User: The target is immunity protein 50 of a polymorphic toxin system, from Betaproteobacteria.

Target sequence: MGVSTTLMTIDEDIHWHDSLILSVRITPEKDLIEMRLLYPEEWRSNSYAERTVIFENAYGYKEFEGPLEGSPTILSVAVVATHDRWSQLRIETNAGYREVFCVDAYLKAR

Starting nanobody, numbered sequentially rather than by an antibody scheme: QVQLVESGGGLVQAEGSLRLSCLVSGDTFSDNNLGWYRQAPGKQREFVARIRADGSTKYADSVRGRFTISKDNSKKTLYLQMGSLQPEDTAVYYCRLFADFSYWGQGTQVTVSS

Here is the predicted structure of the unmutated complex.
């Protein structure tokens, strides 16, 4: 019994943990959300670069975070529910959490 | 303007093989990740395989060991070599370019008869 491997919401290759959220841009007419991250390139080298995660067919982006010194750091991302083609993502941060619904999410090529 | 054009689909007997091609117009091919997806009648589009700009690959469990994704940067062409085909592989196959947003081709029909 295998689950259909739809690239629904989370590209398994995205290294969410320890990424800092720099900004979020919402383009409603394209159902597009872009999240800019300070992204760990190599876990062991402690090397970071700016990367962007693209959320397609996205809506309902919400932030449930309190104040923190500096940018929020992502602790984990999980699909907490699915309905039809959409997945509900919960993004845990050191300042709270964020939520977004999308059909797909992936790391934009450099 | 980016366009993706799939080809190589057709009718094949079970256990047969096909090679799909996706020609990408524009200058973004080498720098971007690429993938193959498929959609059978009445089902949602599903992931098949992807290849990253650095050449690393990933496959859906249902096709691992039977399908091989590859690319030729000089020809701006993405490939899917499909072996040991089964009737369950019957679908329209789409290529996808992961750029500032996704670009999709029009699809090519693969039909596997028993």
């Amino acid at each position: 019994m295998g689950v259909s491997t739809t690239l629904m919401t989370i590209d398994e290759d995205i290294h969410w943990h320890d990424s800092l959220i720099l900004s979020v841009r919402i383009t409603p007419e394209k159902d597009l959300i872009e999240m800019r991250l300070l992204y760990p390139e190599e876990w062991r080298s402690n090397s970071y670069a700016e990367r962007t995660v693209i959320f397609e067919n996205a809506y309902g982006y919400k932030e449930f975070e309190g104040p923190l010194e500096g940018s929020p750091t992502i602790l984990s991302v999980a699909v907490v529910a699915t309905h039809d083609r959409w997945s509900q993502l919960r993004i845990e941060t050191n300042a709270g959490y964020r939520e977004v619904f999308c059909v797909d999410a992936y790391l934009k090529a450099r | 303007q980016v366009q993706l054009v799939e080809s190589g689909g057709g009718l094949v007997q079970a256990e047969g093989s096909l090679r799909l091609s996706c020609l990408v117009s524009g200058d973004t091919f080498s720098d971007n990740n690429l993938g193959w997806y498929r959609q059978a009648p009445g089902k949602q589009r599903e992931f098949v395989a992807r290849i990253r700009a650095d050449g690393s690959t990933k496959y859906a469990d249902s096709v691992r060991g039977r399908f091989t994704i590859s690319k030729d940067n000089s020809k701006k062409t993405l490939y899917l070599q499909m072996g040991s085909l089964q009737p369950e592989d019957t679908a329209v196959y789409y290529c996808r370019l992961f750029a500032d947003f996704s670009y999709w081709g029009q699809g090519t029909q693969v039909t596997v008869s028993s």

All structures and binding effects here are computed, and none has been tested experimentally.

The first mutant puts F98Y and F101R into the binder's CDR3. The starting design has no reliable pose, so neither phenylalanine has known contacts. What's this pair likely to do to binding?

Reply: Likely diminish it, so the starting design remains the incumbent, the best so far. The mutations add a hydroxyl and trade a ring for a positive charge, but the mutant has no reliable pose either, so contacts cannot explain the decline.

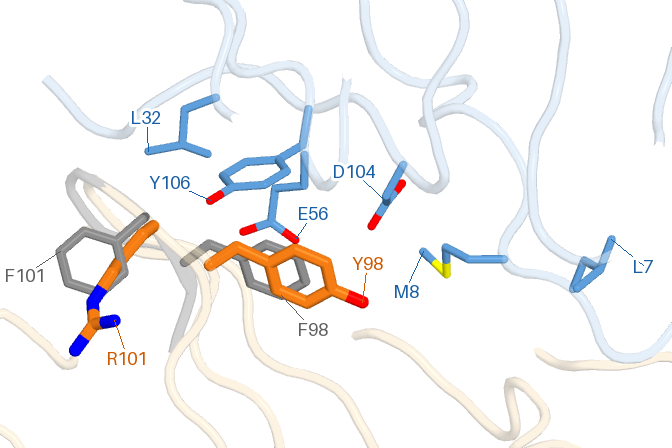
F98Y and F101R near target L32, E56 and Y106, with old side chains gray, new ones orange and target residues blue. Dashes in these pictures mark polar contacts in a single prediction; only those that persist from model to model count as bonds in the text.

User: Rate F98W, A99L and F101Y, in that same unplaced loop, for their effect on binding.

Reply: Neutral, most likely, and the incumbent stays. All three side chains grow, yet the added bulk brings no clear binding arrangement.

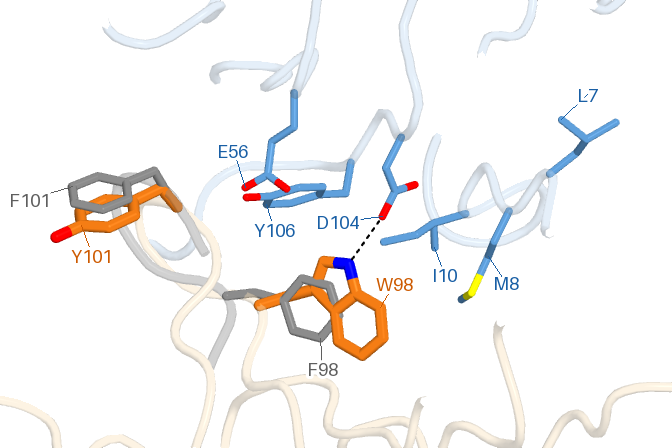
F98W and F101Y near target E56, D104 and Y106.

User: Would N32S in CDR1, R50Y in CDR2 and R96S in CDR3 be worth keeping? The old residues have no assignable partners.

Reply: No, predicted binding declines. The binder gives up two positive charges, but with its placement still uncertain, their role is unclear.

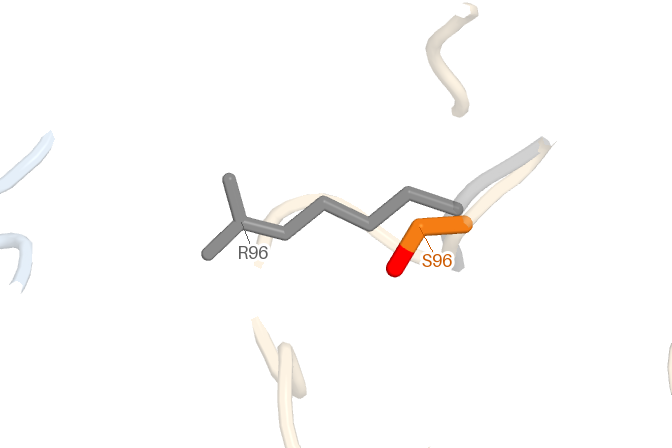
R96S, with the old binder overlaid on the new pose and no target residue close enough to draw.

User: A53 in CDR2 also has no known contacts. What's A53I likely to do to binding?

Reply: Likely diminish it. The larger, branched side chain yields no dependable pose, so there is no structural explanation to offer.

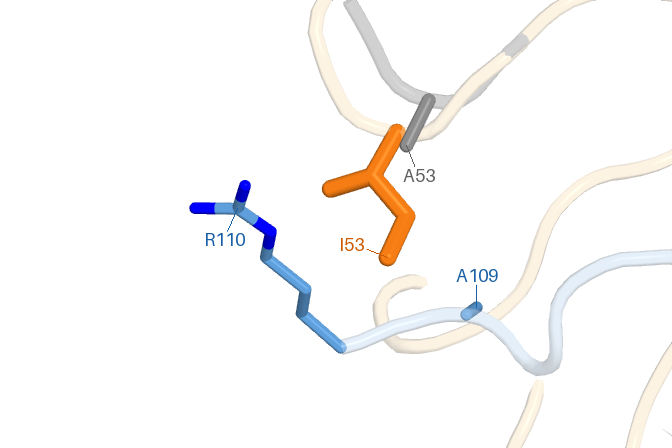
A53I near target A109 and R110.

User: Rate N32M in CDR1 with S102W in CDR3, again with the original contacts unknown.

Reply: Harmful, most likely. Small polar residues become large hydrophobic ones, and the docking stays too uncertain to show which matters.

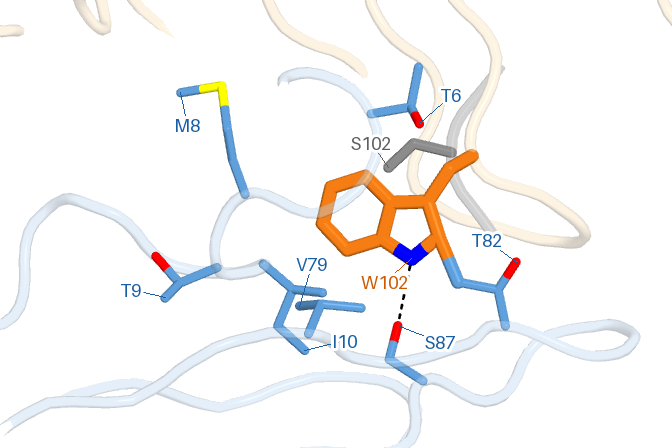
S102W near target M8, T9 and I10, with the old binder overlaid on the new pose.

User: Would F29I and N33D be worth keeping? Both are in CDR1, with no partners established.

Reply: Yes, predicted binding improves, and this mutant becomes the incumbent. It also adopts a credible pose. Binder I29 has no consistent target contact, while D33 only grazes target L107 and A109, so direct contacts explain little. The pair may help shape CDR1, but neither mutation can be credited alone.

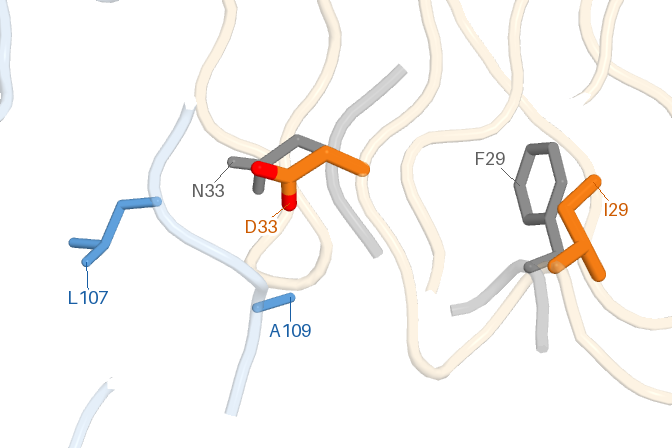
N33D and F29I, shown with target L107 and A109.

User: In this incumbent's CDR3, F98 rests against target Y106. Binder S102 makes backbone hydrogen bonds with target E56 and Y106, and its side chain also bonds to E56. What are F98L and S102M likely to do?

Reply: Likely diminish binding sharply, and the pose becomes unreliable. Leucine lacks the flat ring that suits packing against tyrosine, and methionine lacks serine's hydroxyl. Either loss could loosen the hold on the target's strands.

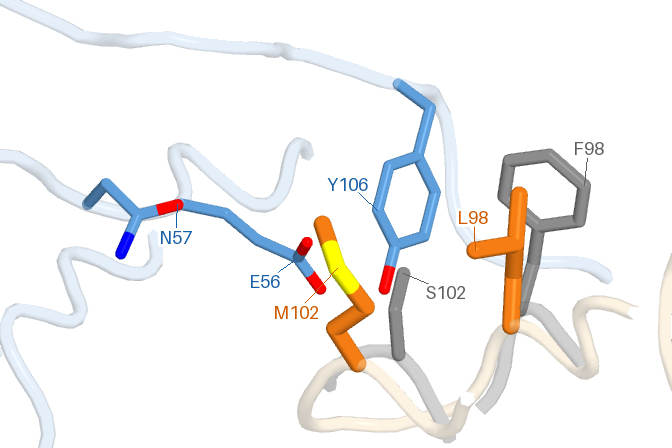
F98L and S102M overlaid on the earlier pose, near target E56, N57 and Y106.

User: Rate I29L, R52Y and K58R. Binder I29 has no steady partner. In CDR2, R52 forms salt bridges with target D11 and D13 and leans on D13, while K58 pairs with target E12 and D13.

Reply: Very harmful, most likely, with no trustworthy pose left. I29L and K58R are conservative, so a plausible cause is R52Y removing a positive charge beside the target's acidic loop, though it is not isolated here.

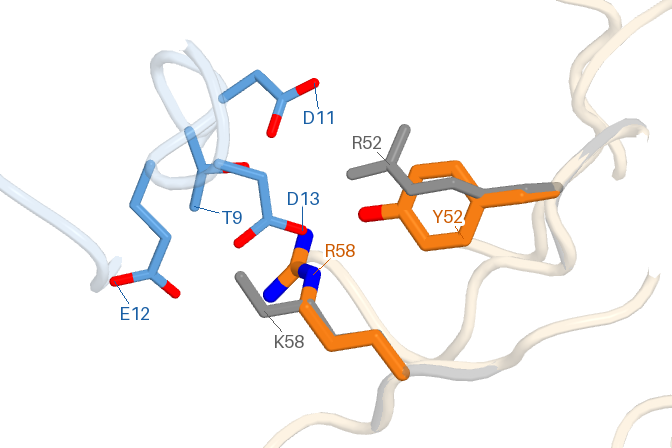
K58R and R52Y overlaid on the earlier pose, near target D11, E12 and D13.

User: Would R52Y be worth keeping with F98V instead? That changes the arginine facing target D11 and D13 and the ring against target Y106.

Reply: No, predicted binding falls steeply, and the binder's placement turns uncertain. Tyrosine cannot form salt bridges, and valine offers less packing surface. Both mutants containing R52Y fare badly, which suggests that the charge matters without proving it.

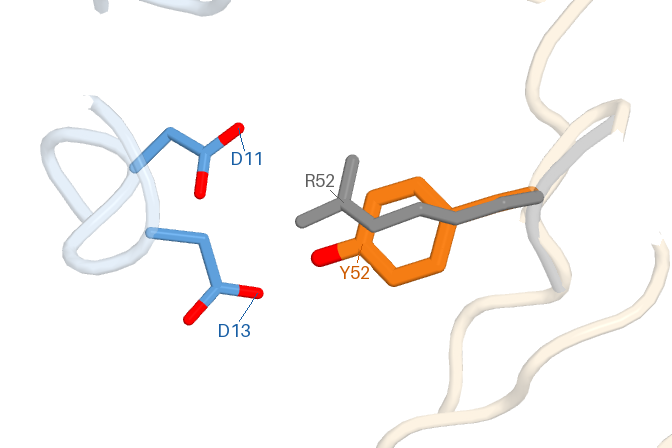
R52Y overlaid on the earlier pose, near target D11 and D13.

User: In CDR3, R96 forms salt bridges with target E56 and D104, and A99 has a backbone hydrogen bond with target Y106. What are R96F and A99S likely to do?

Reply: Likely diminish binding greatly, leaving no clear pose. Serine could in principle keep a backbone bond, so the likelier cause is an uncharged ring replacing arginine beside the target's carboxylates.

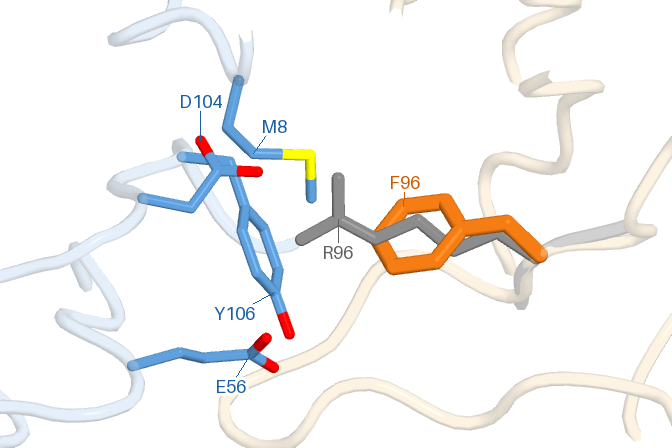
R96F overlaid on the earlier pose, near target E56, D104 and Y106.

User: Rate D33F alone. This CDR1 aspartate just brushes target L107 and A109.

Reply: Very harmful, most likely, and the model no longer settles on a pose. Such light contact hardly explains so large a drop. The ring may not fit, or the negative charge may help organize the binder's own loops.

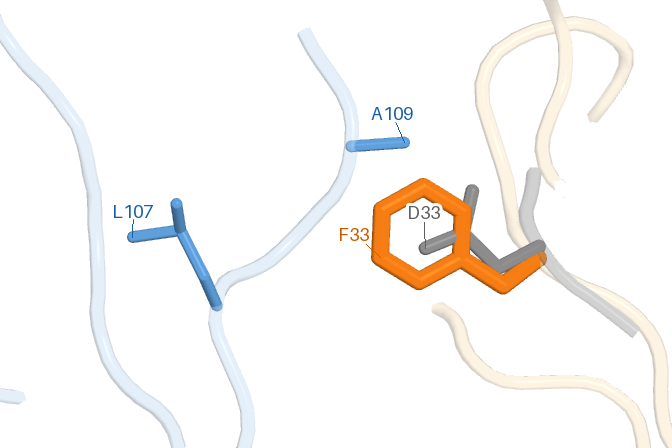
D33F overlaid on the earlier pose, near target L107 and A109.

User: Would A53I be worth keeping now that F29I and N33D are in place? The CDR2 alanine scarcely reaches target A109.

Reply: Yes, predicted binding improves, and A53I joins the incumbent. Isoleucine packs against target A109, probably filling space that alanine's methyl leaves open. The same mutation is unfavorable in the starting design, so its benefit seems to require a binder already seated at this site.

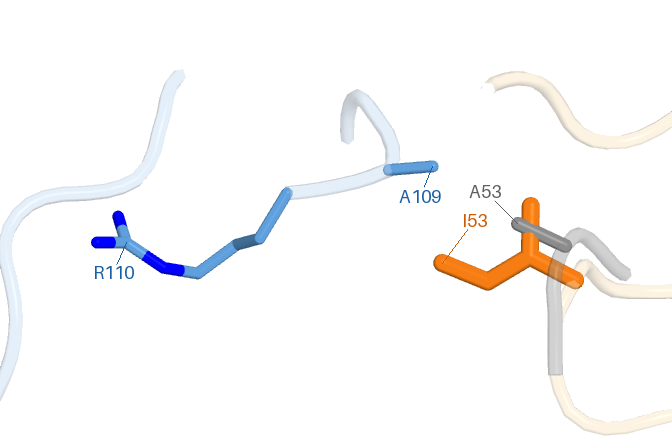
A53I beside target A109 and R110.

User: What are D31W and I53Y likely to do? In CDR1, D31 lightly touches target A109, the residue binder I53 sits against.

Reply: Likely diminish binding. W31 lies against target R110 and Y53 keeps the contact with target A109, so more packing is not automatically better. Losing an acid near the target's arginine may cost something, or tyrosine may fit less well than isoleucine.

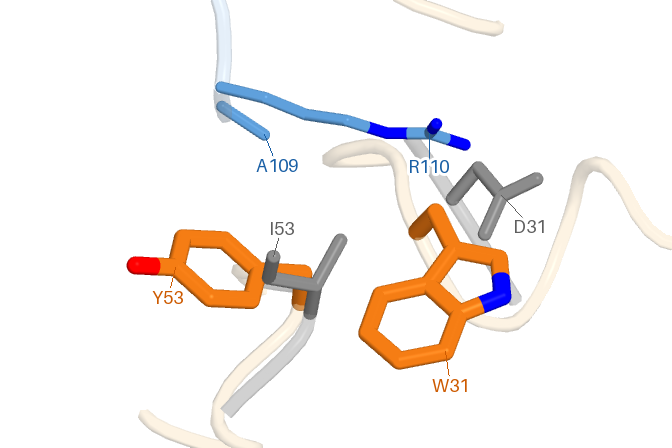
I53Y and D31W near target A109 and R110.

User: Rate L34V in CDR1 with F98Y and F101R in CDR3. Binder L34 has no lasting target contact, F98 meets target Y106, and F101 meets target L32.

Reply: Beneficial, most likely, and all three pass into the incumbent. V34 still has no steady partner, and Y98 stays against target Y106. R101 keeps the packing with target L32, plausibly through its hydrocarbon stem, and gains a backbone hydrogen bond to target Y106.

CDR3 may therefore sit better along that strand. However, F98Y and F101R are unfavorable together in the starting design, so the gain could depend on the earlier mutations, on L34V, or on both.

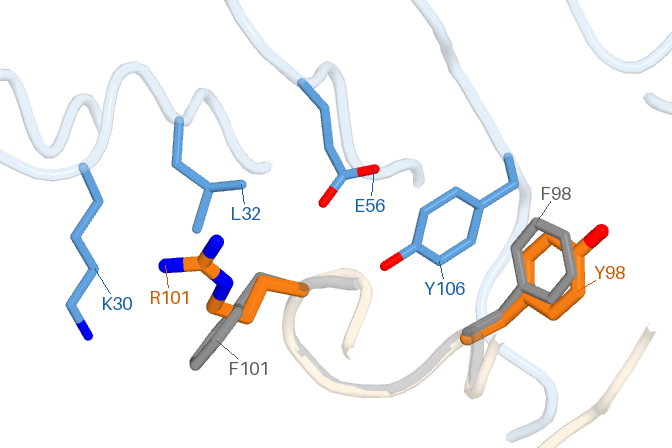
F101R and F98Y near target K30, L32, E56 and Y106.

User: Would D31Y, R50N and S102N be worth keeping? Binder D31 now forms a salt bridge with target R110, R50 in CDR2 pairs with target D11 and D13, and S102 hydrogen-bonds to target E56 and Y106.

Reply: No, predicted binding declines severely, and no dependable pose remains. Charge pairing is removed from CDR1 and CDR2 while CDR3 loses the serine hydroxyl. Any of these could contribute.

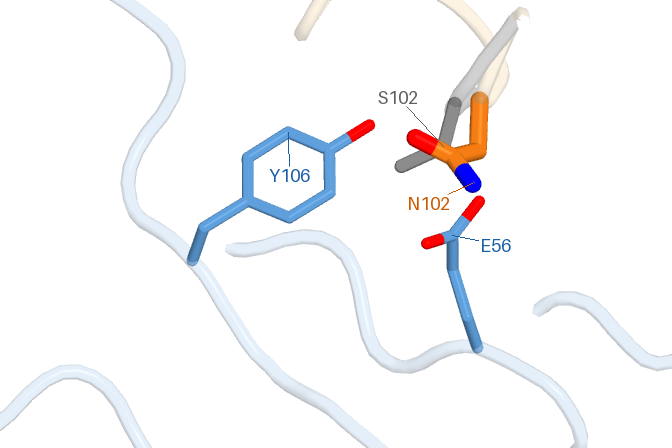
S102N overlaid on the earlier pose, near target E56 and Y106.

User: What are A99V, D100L and R101V likely to do? In CDR3, A99 and R101 make backbone bonds with target Y106, R101 also lies against target L32, and D100 forms a salt bridge with target K108.

Reply: Likely diminish binding substantially, with the docking now unresolved. Leucine cannot replace the charge facing target K108, and the branched valines may disturb the loop shape that supports the backbone bonds.

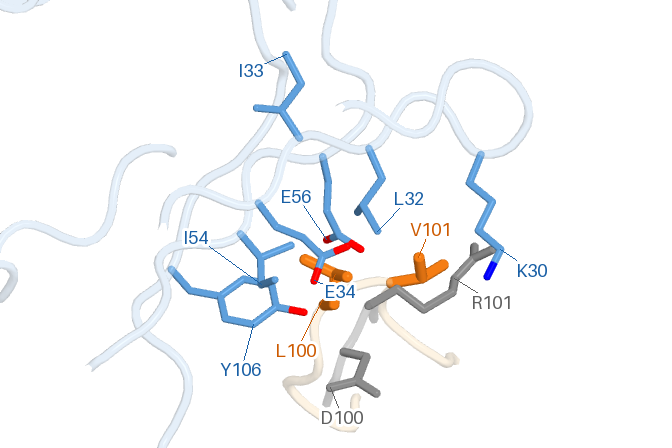
D100L and R101V overlaid on the earlier pose, near target L32, I54, E56 and Y106.

User: Rate D33L with I53W. Binder D33 still skims target L107 and A109, while I53 now nestles against target A109 and R110.

Reply: Very harmful, most likely, and no new contacts can be trusted. D33L echoes D33F, suggesting that larger hydrophobic residues suit this position poorly. Tryptophan may also be too big at 53, but the effects cannot be separated.

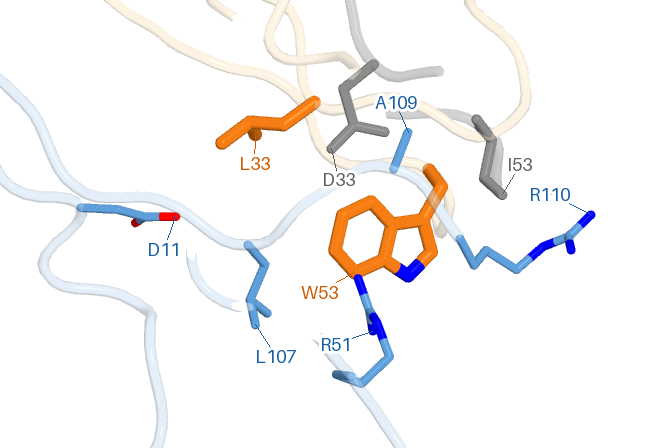
I53W and D33L near target L107, A109 and R110.

User: Would Y98E and S102G be worth keeping? They replace the CDR3 ring against target Y106 and the serine bonded to target E56 and Y106.

Reply: No, computed binding is far weaker, with no convincing pose. Glutamate gives up aromatic packing and may be repelled by target E56, while glycine removes the hydroxyl and may make the loop too flexible.

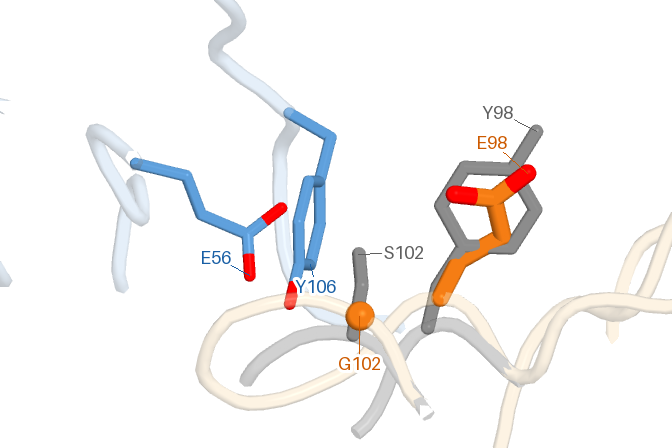
S102G and Y98E overlaid on the earlier pose, near target E56 and Y106.

User: What's S102M likely to do by itself, given the serine's bonds to target E56 and Y106?

Reply: Likely diminish binding sharply. This mutation alone is enough to unsettle the pose. Methionine cannot donate the side-chain hydrogen bond to target E56, and its length may disrupt the backbone bonds. The mutants containing asparagine or glycine here also fit a need for a small hydroxyl side chain, though they carry other changes.

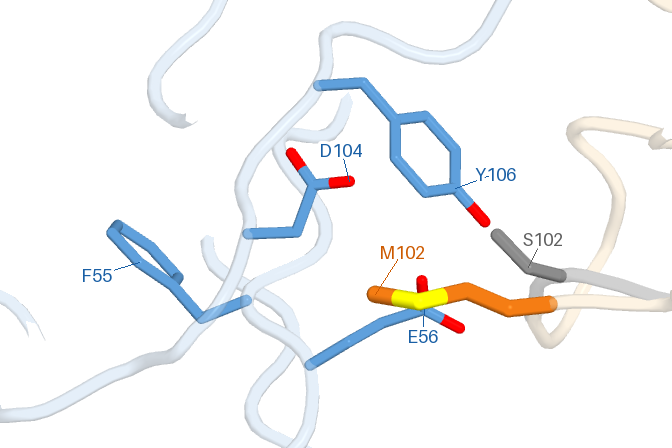
S102M overlaid on the earlier pose, near target F55, E56, D104 and Y106.

User: Which design comes out best overall?

Reply: The incumbent carrying F29I, N33D, L34V, A53I, F98Y and F101R. It is predicted to bind far better than the starting design, with moderate confidence in its modeled interface.

Final sequence: QVQLVESGGGLVQAEGSLRLSCLVSGDTISDNDVGWYRQAPGKQREFVARIRIDGSTKYADSVRGRFTISKDNSKKTLYLQMGSLQPEDTAVYYCRLYADRSYWGQGTQVTVSS

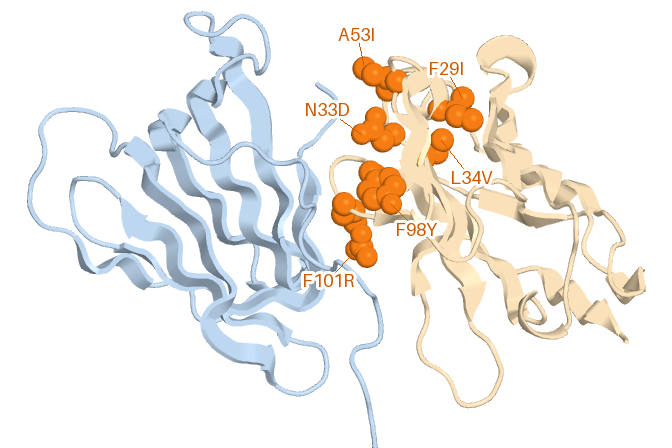
The final complex, with the target pale blue, the binder pale orange and side chains that differ from the start as orange spheres.

User: What does this target want from a binder?

Reply: The predictions favor matched charges around a CDR3 that hydrogen-bonds to the target's strands. Positive side chains at binder R50, R52 and K58 meet the target's acidic loop of D11, E12 and D13, while binder R96 meets target E56 and D104. In the other direction, binder D31 and D100 pair with target R110 and K108, respectively.

Target Y106 is the hub, making backbone bonds with binder A99, R101 and S102 and packing against an aromatic ring at binder position 98. Further packing comes from binder R101 on target L32, binder I53 on target A109 and R110, and framework Q44 on target S4 and T5.

Single mutations give the clearest support to serine at 102, aspartate at 33 and, once the binder is seated, isoleucine at 53. The other preferences rest on modeled contacts and combined mutations. The predictions disfavor bulky hydrophobic residues at 33 or 102 and, less certainly, large rings at 31 or 53, losing the ring at 98, or neutralizing the residues that form salt bridges.